Editing a minibinder against a SnoaL-like polyketide cyclase

The target is a SnoaL-like polyketide cyclase from Phaeobacter.

Target sequence: MQLTPKEMLNRWLQELWVKGNNSILDELLADEAGSGDLIPDIAMKKAEFAVLAEAMRALCCDIQVQITHAVEAGDWVAVRIQVDAVGIHESRPVQATGQIMARAVQGKFHELISQFDFLTLFECLGQMPENTLPICLTGQQLTWTSPALKA

Starting binder: RRNERFRLRILSEAGARLAIRIFAQRYYDPADIDRIEYDEDTDTWTVFDKDDDELITLYKDGDDWVLDIR

Computed backbone of the complex, before any changes:
């Protein structure tokens, strides 16, 4: 009858991120709900979620998301997810993981705290050089070649 | 005080809409951002503050997009 927090998270993942059904934002997010840490220093409200999800679907097709692990306690649920997809531009296989902690009250999320492995995603897509993470772990710096201009 | 400019190869309209929102929050307090507008005639996205000052513009220049941060 009433969805569990895990079932709510699965609907969130399937409707917004896989299917692009933006009506889920008003259905599942409380008005004050915010997301921390998905993109550092960016407050993720409904509009940001909608645009980010659309941007991800512009980079990837055949997106599948599954909850691989879940822990529920009180109003909280914490999950690990796996994303499988195909990059649109070069048809590269994509596999990346993330975690979500959410607090659900009366059928709505009041808090969503997410982290996603964007480094792996962009490496899979060919937007980041292969081995960026292990090279950086040795202390080597990587630099961009595109200069910023000042007025 | 910012006066930064980035030249970006943005591959989708959704990517452009994402970029304007990400850079707006990266450089400005969300409380200072009033609205984001798109001008079809100039193909330009603009972030305005509450005094109608332009905080950020994003416009197409050939195959690239130029993002100006005021």
């Amino acid at each position: 009858m009433q969805l569990t927090p895990k079932e709510m998270l699965n609907r969130w993942l399937q409707e917004l991120w896989v299917k692009g059904n933006n009506s889920i934002l008003d259905e599942l997010l409380a008005d004050e709900a915010g997301s921390g840490d998905l993109i550092p220093d960016i407050a993720m409200k409904k509009a940001e979620f909608a645009v980010l999800a659309e941007a991800m679907r512009a980079l990837c097709c055949d997106i599948q998301v599954q909850i691989t692990h879940a822990v529920e306690a009180g109003d909280w649920v914490a999950v690990r997810i796996q994303v499988d997809a195909v990059g649109i531009h070069e048809s590269r296989p994509v596999q990346a993981t993330g975690q979500i902690m959410a607090r659900a009250v009366q059928g709505k999320f009041h808090e969503l705290i997410s982290q996603f492995d964007f480094l792996t995603l962009f490496e899979c897509l060919g937007q980041m050089p292969e081995n960026t993470l292990p090279i950086c772990l040795t202390g080597q710096q990587l630099t961009w070649t595109s200069p910023a201009l000042k007025a | 005080r910012r006066n930064e400019r980035f030249r970006l190869r943005i591959l989708s309209e959704a990517g452009a809409r994402l970029a304007i929102r990400i850079f707006a929050q990266r450089y400005y307090d969300p409380a200072d951002i009033d609205r984001i507008e798109y001008d079809e005639d100039t193909d330009t996205w603009t972030v305005f503050d509450k005094d109608d000052d332009e905080l950020i513009t994003l416009y197409k220049d050939g195959d690239d997009w130029v993002l100006d941060i005021r």

Every structure here is computed, and every statement about binding is a prediction drawn from a modelled interface, not a measurement.

In round 1, Phe6Gly/Ala14Gly/Arg21Ala/Ile22Val leaves a much weaker predicted binder than the starting design, our reference. In the binder's first helix, Ala14 rests against target Glu54 and Ala55, Arg21 forms a salt bridge with target Glu48, and Ile22 meets target Ile39 and Ile42. Binder Phe6, in the first strand, has no stable contact. The variant cannot be placed reliably on the target. Every edit removes side-chain atoms, and glycine may also loosen the fold.

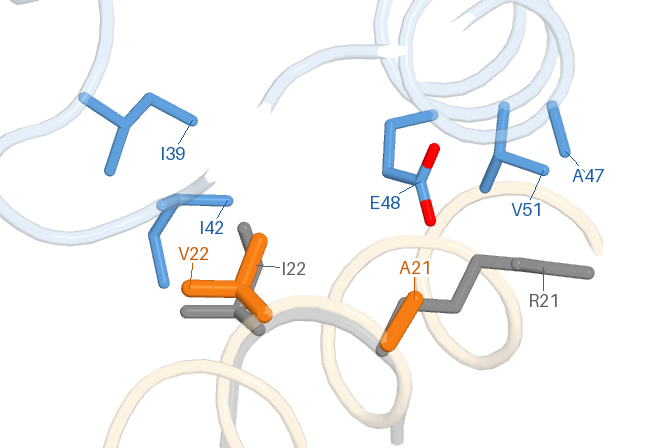
Ile22Val and Arg21Ala overlaid on the reference pose near target Ile39, Ile42 and Glu48, with old side chains gray, new ones orange and target residues blue. Here and below, any dashes link polar atoms that lie close in one sampled model; the text follows the consensus of the predictions, so the two can differ.

In round 2, Phe6Met/Arg17Met/Arg21Asn in the binder is expected to lower affinity for the target. The two helix arginines pair with target Glu54 and Glu48, and neither neutral replacement can form a salt bridge. Lost charge pairing is a plausible cause, though the variant's binding position is too uncertain to check this.

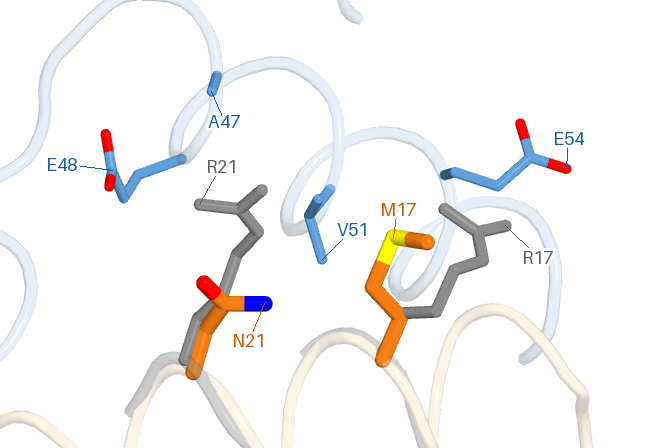
Arg17Met and Arg21Asn beside target Glu48, Val51 and Glu54.

Summary for round 3, Glu4Ala/Arg17His/Arg21Tyr/Arg26Ser: a predicted setback. Binder Glu4 only grazes target Leu149, as binder Arg26 does target Ile42. The larger chemical change is again the removal of both bridging arginines, now for mostly uncharged rings. With no dependable model of the new complex, the blame cannot be divided.

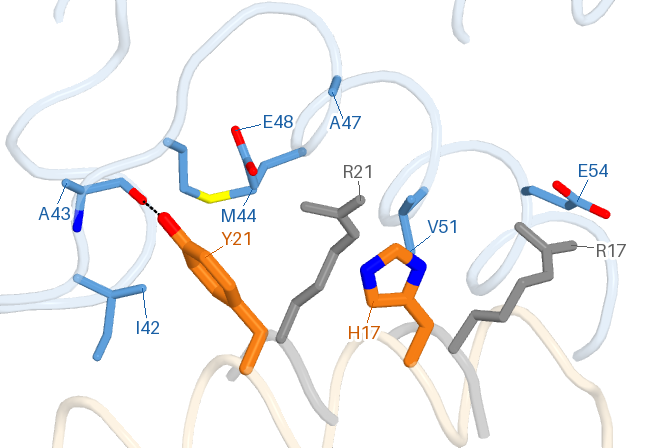
Arg21Tyr and Arg17His near target Glu48, Val51 and Glu54.

In round 4, Leu18Ile/Ile22Glu/Gln25Asn leaves a binder predicted to be far weaker. Binder Leu18 sits on target Val51, Leu52 and Ala55, while binder Gln25 lies against target Ile42 and hydrogen-bonds to the backbone of Ala43. The new contacts are uncertain. Glutamate at 22 probably brings a charge against the target's two isoleucines, and the shorter asparagine may miss the backbone.

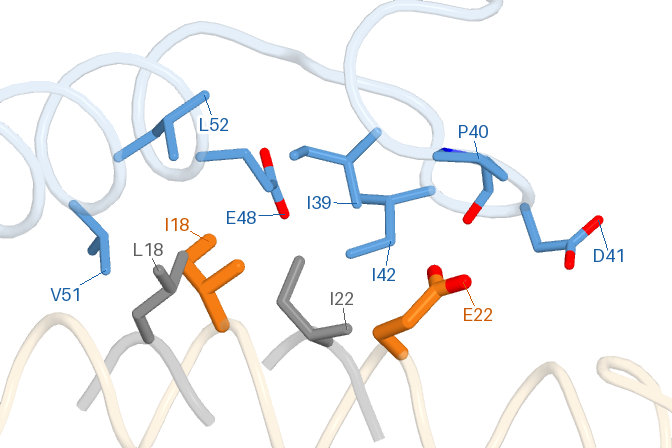
Leu18Ile and Ile22Glu with target Ile39, Ile42, Val51 and Leu52.

In round 5, Arg5Asn/Leu18Ala/Gln25Lys/Arg26Trp is expected to lower affinity sharply. In the reference, Arg5 on the binder's first strand lies against target Leu149. No trustworthy arrangement emerges for the variant. Alanine at 18 would leave much of a nonpolar patch uncovered, while lysine and tryptophan would bring charge and bulk near target Ile42.

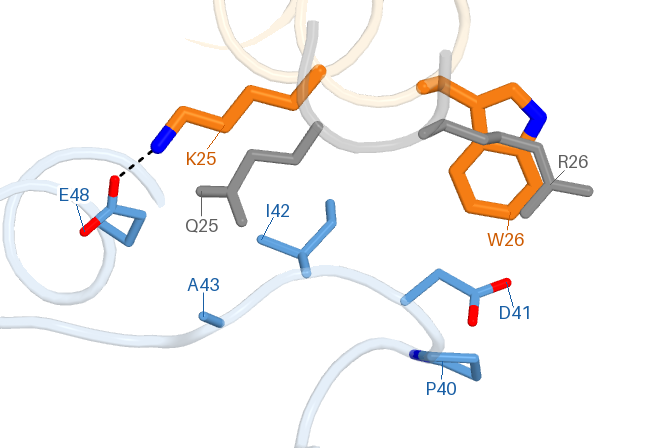
Gln25Lys and Arg26Trp near target Asp41, Ile42 and Ala43.

Summary for round 6, Asn3Leu/Ala14Arg/Ile22Phe/Gln25Val: a large predicted setback. Binder Asn3, in a loop, shares a backbone hydrogen bond with target Ala151, which leucine could in principle keep. The helix edits look harder to accommodate: arginine and phenylalanine may crowd the interface, and valine's side chain cannot hydrogen-bond. This is inference, since the variant's placement is unresolved.

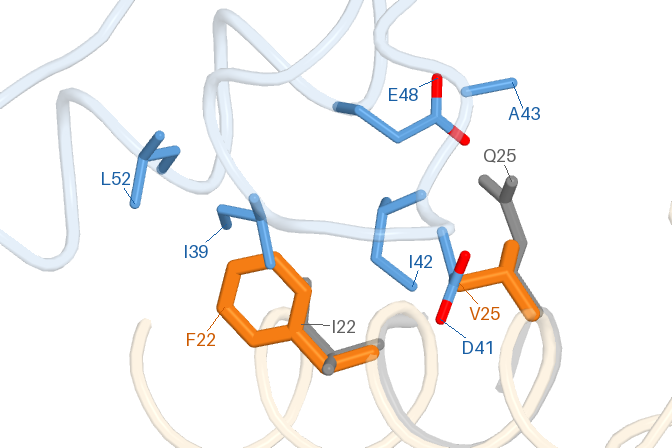
Ile22Phe and Gln25Val overlaid on the reference pose near target Ile39, Ile42 and Ala43.

In round 7, Leu11Pro/Ser12Thr/Asp43Asn/Asp68Ile leaves a stronger predicted binder. In the loop before the helix, binder position 11 gives up its contact with target His89, but Thr12 settles against target Ala58, which serine only brushed. The added methyl may improve the fit, and proline may stiffen the loop. Binder strand positions 43 and 68 make no lasting contact, though removing their negative charges could suit a site bearing acidic residues. No edit can be credited alone, and all four enter the new reference.

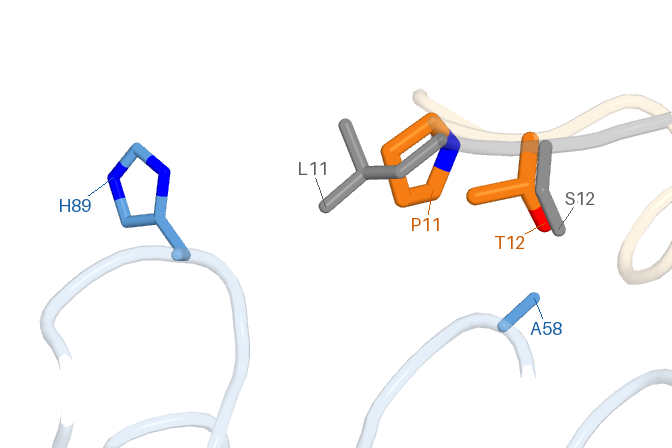
Ser12Thr and Leu11Pro with target Ala58 and His89.

In round 8, Arg5Trp/Phe6Met/Thr12Val/Gln25Leu is expected to lower affinity. In this reference, binder Arg5 and Phe6 make backbone hydrogen bonds to target Lys150 and Leu149, and their replacements lose hold of that tail. Binder Val12 reaches target Leu59 as well as Ala58. Binder Leu25 touches target Ile42 and Glu48 but loses the hydrogen bond to Ala43. The new packing apparently does not repay the lost polar contacts.

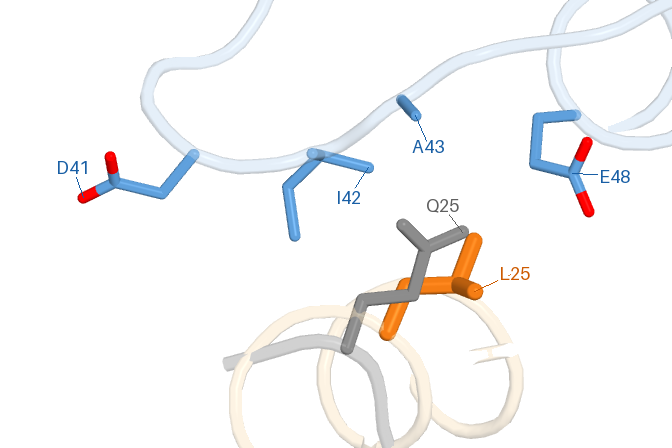
Gln25Leu beside target Ile42, Ala43 and Glu48.

Summary for round 9, Thr12Met/Arg17Asn/Ile22Leu: a large setback in predicted binding. Asparagine cannot keep the salt bridge to target Glu54, methionine puts a long chain where threonine fits against target Ala58, and leucine changes the branching that faces target Ile39 and Ile42. Any of these could matter, and the model offers no reliable complex to distinguish them.

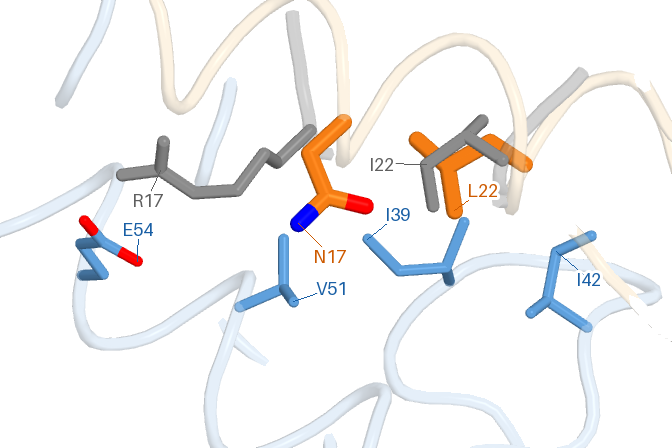
Ile22Leu and Arg17Asn with target Ile39, Ile42, Val51 and Glu54.

In round 10, Ala14Pro/Arg26Leu/Pro30Glu/Leu58Gly leaves a binder predicted to be stronger. Binder Pro14 keeps alanine's contacts with target Glu54 and Ala55 and adds Ala58. Proline often disrupts helices, but is tolerated near their start, as here. Binder Leu26 rests on target Ile42, which arginine only skimmed, and binder Arg21 shifts its packing from target Val51 to Glu48. Binder positions 30 and 58 have no stable target contact. Better nonpolar fit at both ends of the helix is a likely explanation, and all four edits join the reference.

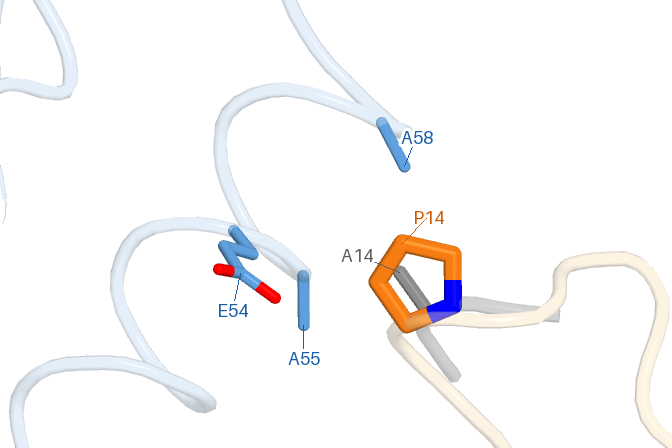
Ala14Pro beside target Glu54, Ala55 and Ala58.

In round 11, Arg17Lys/Arg21Tyr/Lys50Glu is expected to raise affinity. The salt bridges to target Glu54 and Glu48 both disappear, and binder Lys17 and Tyr21 lie against target Val51 instead. Covering that valine with lysine's carbon chain and an aromatic ring may be worth more than the ion pairs. Tyr21 also appeared in round 3, but in a different background and without a firm positive charge at 17. Binder loop position 50 makes no steady contact, Ile22 eases away from target Ile42, and binder Glu30 comes near the like-charged target Glu48. The three edits are carried into the reference together.

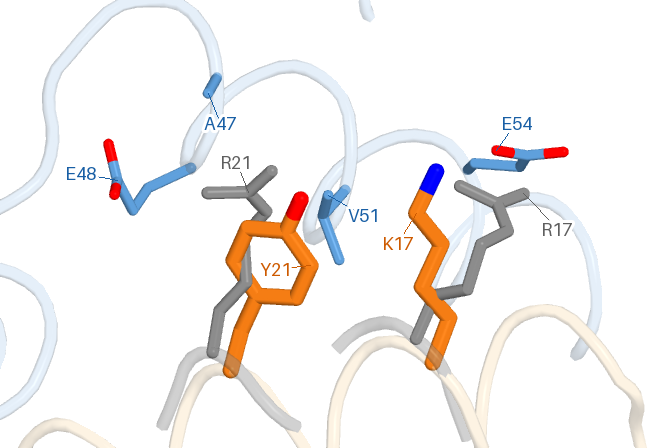
Arg21Tyr and Arg17Lys with target Glu48, Val51 and Glu54.

Summary for round 12, Arg5Gln/Arg7Gln/Leu18Arg/Leu26Met: a large predicted setback. The edits replace binder Arg7, which lies on target Leu149, Arg5, which now only brushes it, and Leu26, which covers target Ile42. The variant has no well-defined binding position. The chief suspect is arginine at 18, which would push a charge into the nonpolar patch of target Val51, Leu52 and Ala55.

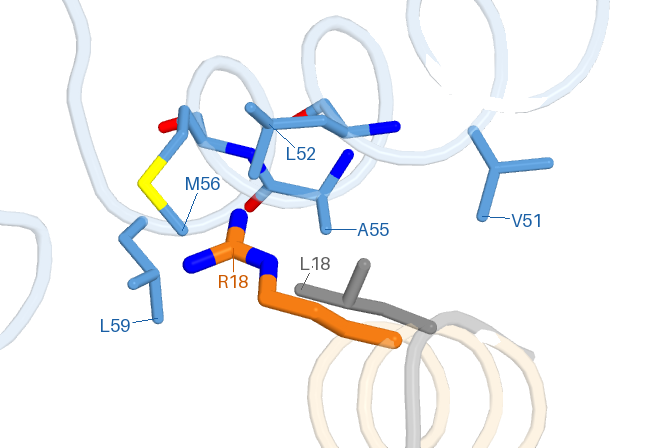
Leu18Arg overlaid on the reference pose near target Val51, Leu52 and Ala55.

In round 13, Phe6Tyr/Leu18Val/Gln25Glu/Glu30Leu leaves a much weaker predicted binder. Binder Phe6 has only a glancing contact with target Leu149, and replacing Glu30 should relieve repulsion from target Glu48. However, valine at 18 has less reach than leucine, and a glutamate side chain at 25 cannot donate a hydrogen bond to target Ala43. These costs may dominate, though the new contacts cannot be read with confidence.

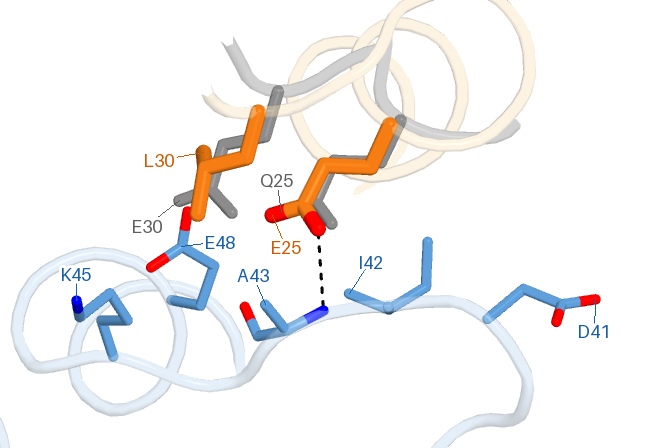
Gln25Glu and Glu30Leu near target Ile42, Ala43, Lys45 and Glu48.

In round 14, Arg5Val/Lys17Glu/Leu18Ile/Leu26Gln is expected to lower affinity greatly. Binder Glu17 still touches target Val51 but sets a negative charge beside Glu54, and polar Gln26 only skims target Pro40 and Ile42. Binder Val5 has no stable contact. Binder Ile18 keeps leucine's partners, so the contacts reveal no penalty there. Repulsion and lost packing probably outweigh binder Tyr21 gaining contact with target Glu48 and binder Glu30 moving clear of it.

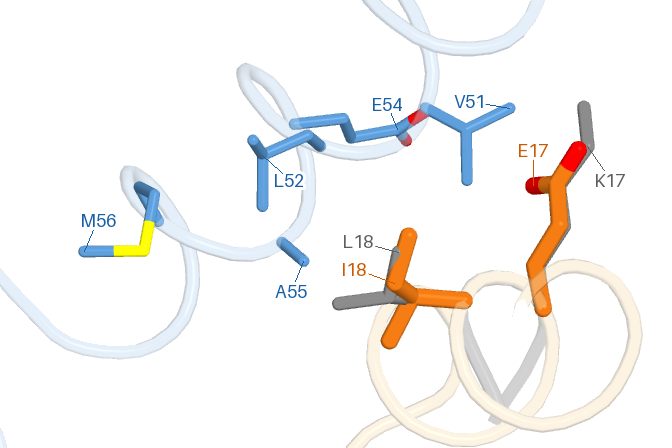
Leu18Ile and Lys17Glu with target Val51, Leu52, Glu54 and Ala55.

Summary for round 15, Arg5Lys/Lys17Gln/Ile22Ala/Glu30Asp: a large predicted setback. Binder Asp30 trades the repulsion near target Glu48 for a salt bridge with Lys45, and binder Gln17 stays on target Val51, though without a charge. Binder Lys5 has no lasting contact. Binder Ala22 grazes target Ile42 as isoleucine did, but binder Leu26 loses its packing there. Ile22 may therefore support its neighbours in a way that one new salt bridge cannot replace.

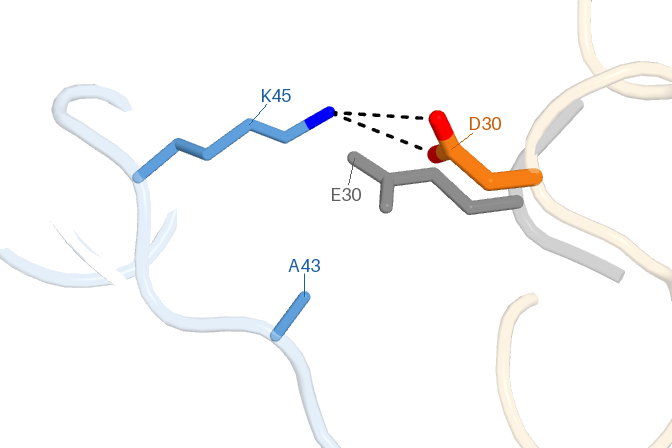
Glu30Asp near target Ala43 and Lys45.

In round 16, Arg7Leu/Pro11Ser/Thr12Trp leaves a binder predicted to be far weaker. Binder position 7 loses target Leu149, and position 11 loses its faint touch on target Leu59 and His89. Binder Trp12 covers target Ala58 and Leu59, but binder Pro14 comes away from target Glu54 and Ala55. The bulky ring and looser loop may displace the start of the helix. Binder Lys17 gains a salt bridge to target Glu54 and binder Ile22 regains target Ile42, apparently without compensating.

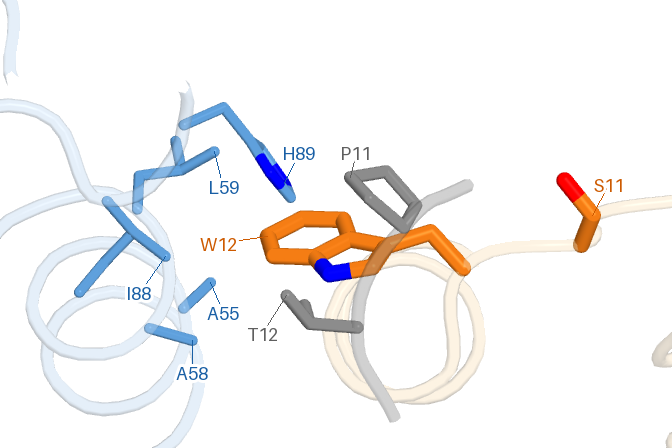
Thr12Trp and Pro11Ser with target Ala55, Ala58, Leu59 and His89.

The best design is the reference from round 11, which combines the edits of rounds 7, 10 and 11. It is predicted to bind far better than the start, and its interface is modelled with confidence.

Final binder: RRNERFRLRIPTEPGAKLAIYIFAQLYYDEADIDRIEYDEDTNTWTVFDEDDDELITGYKDGDDWVLIIR

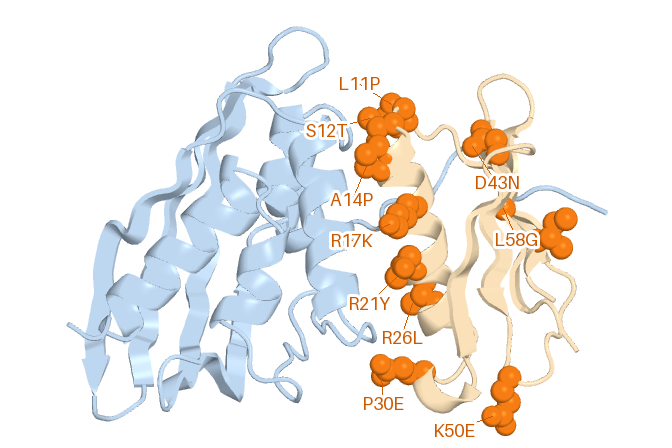
The whole final complex, with the target pale blue, the binder pale orange and side chains that differ from the start as orange spheres.

The predictions favor a binder helix that covers the target's nonpolar surface from Ile42 across Val51, Leu52 and Ala55 to Ala58. Because edits always came in groups, each positional preference is an inference. Binder Leu18 fills the central patch, Ile22 lies near target Ile42, and Gln25 hydrogen-bonds to the backbone of target Ala43. Every variant that changes one of these three is predicted to bind worse, even when the replacement is similar.

Around them, the predictions favor compact Thr12 and Pro14 against target Ala58, a positive side chain at 17 together with Tyr21 over target Val51, and nonpolar Leu26 on target Ile42, with Arg7 resting on target Leu149. They disfavor shrinking or charging binder positions 18 and 22, placing an acid at 17 beside target Glu54, adding bulk at 12, and giving up the hydrogen bond at 25. On this surface, a salt bridge appears to be a poor trade for close nonpolar packing.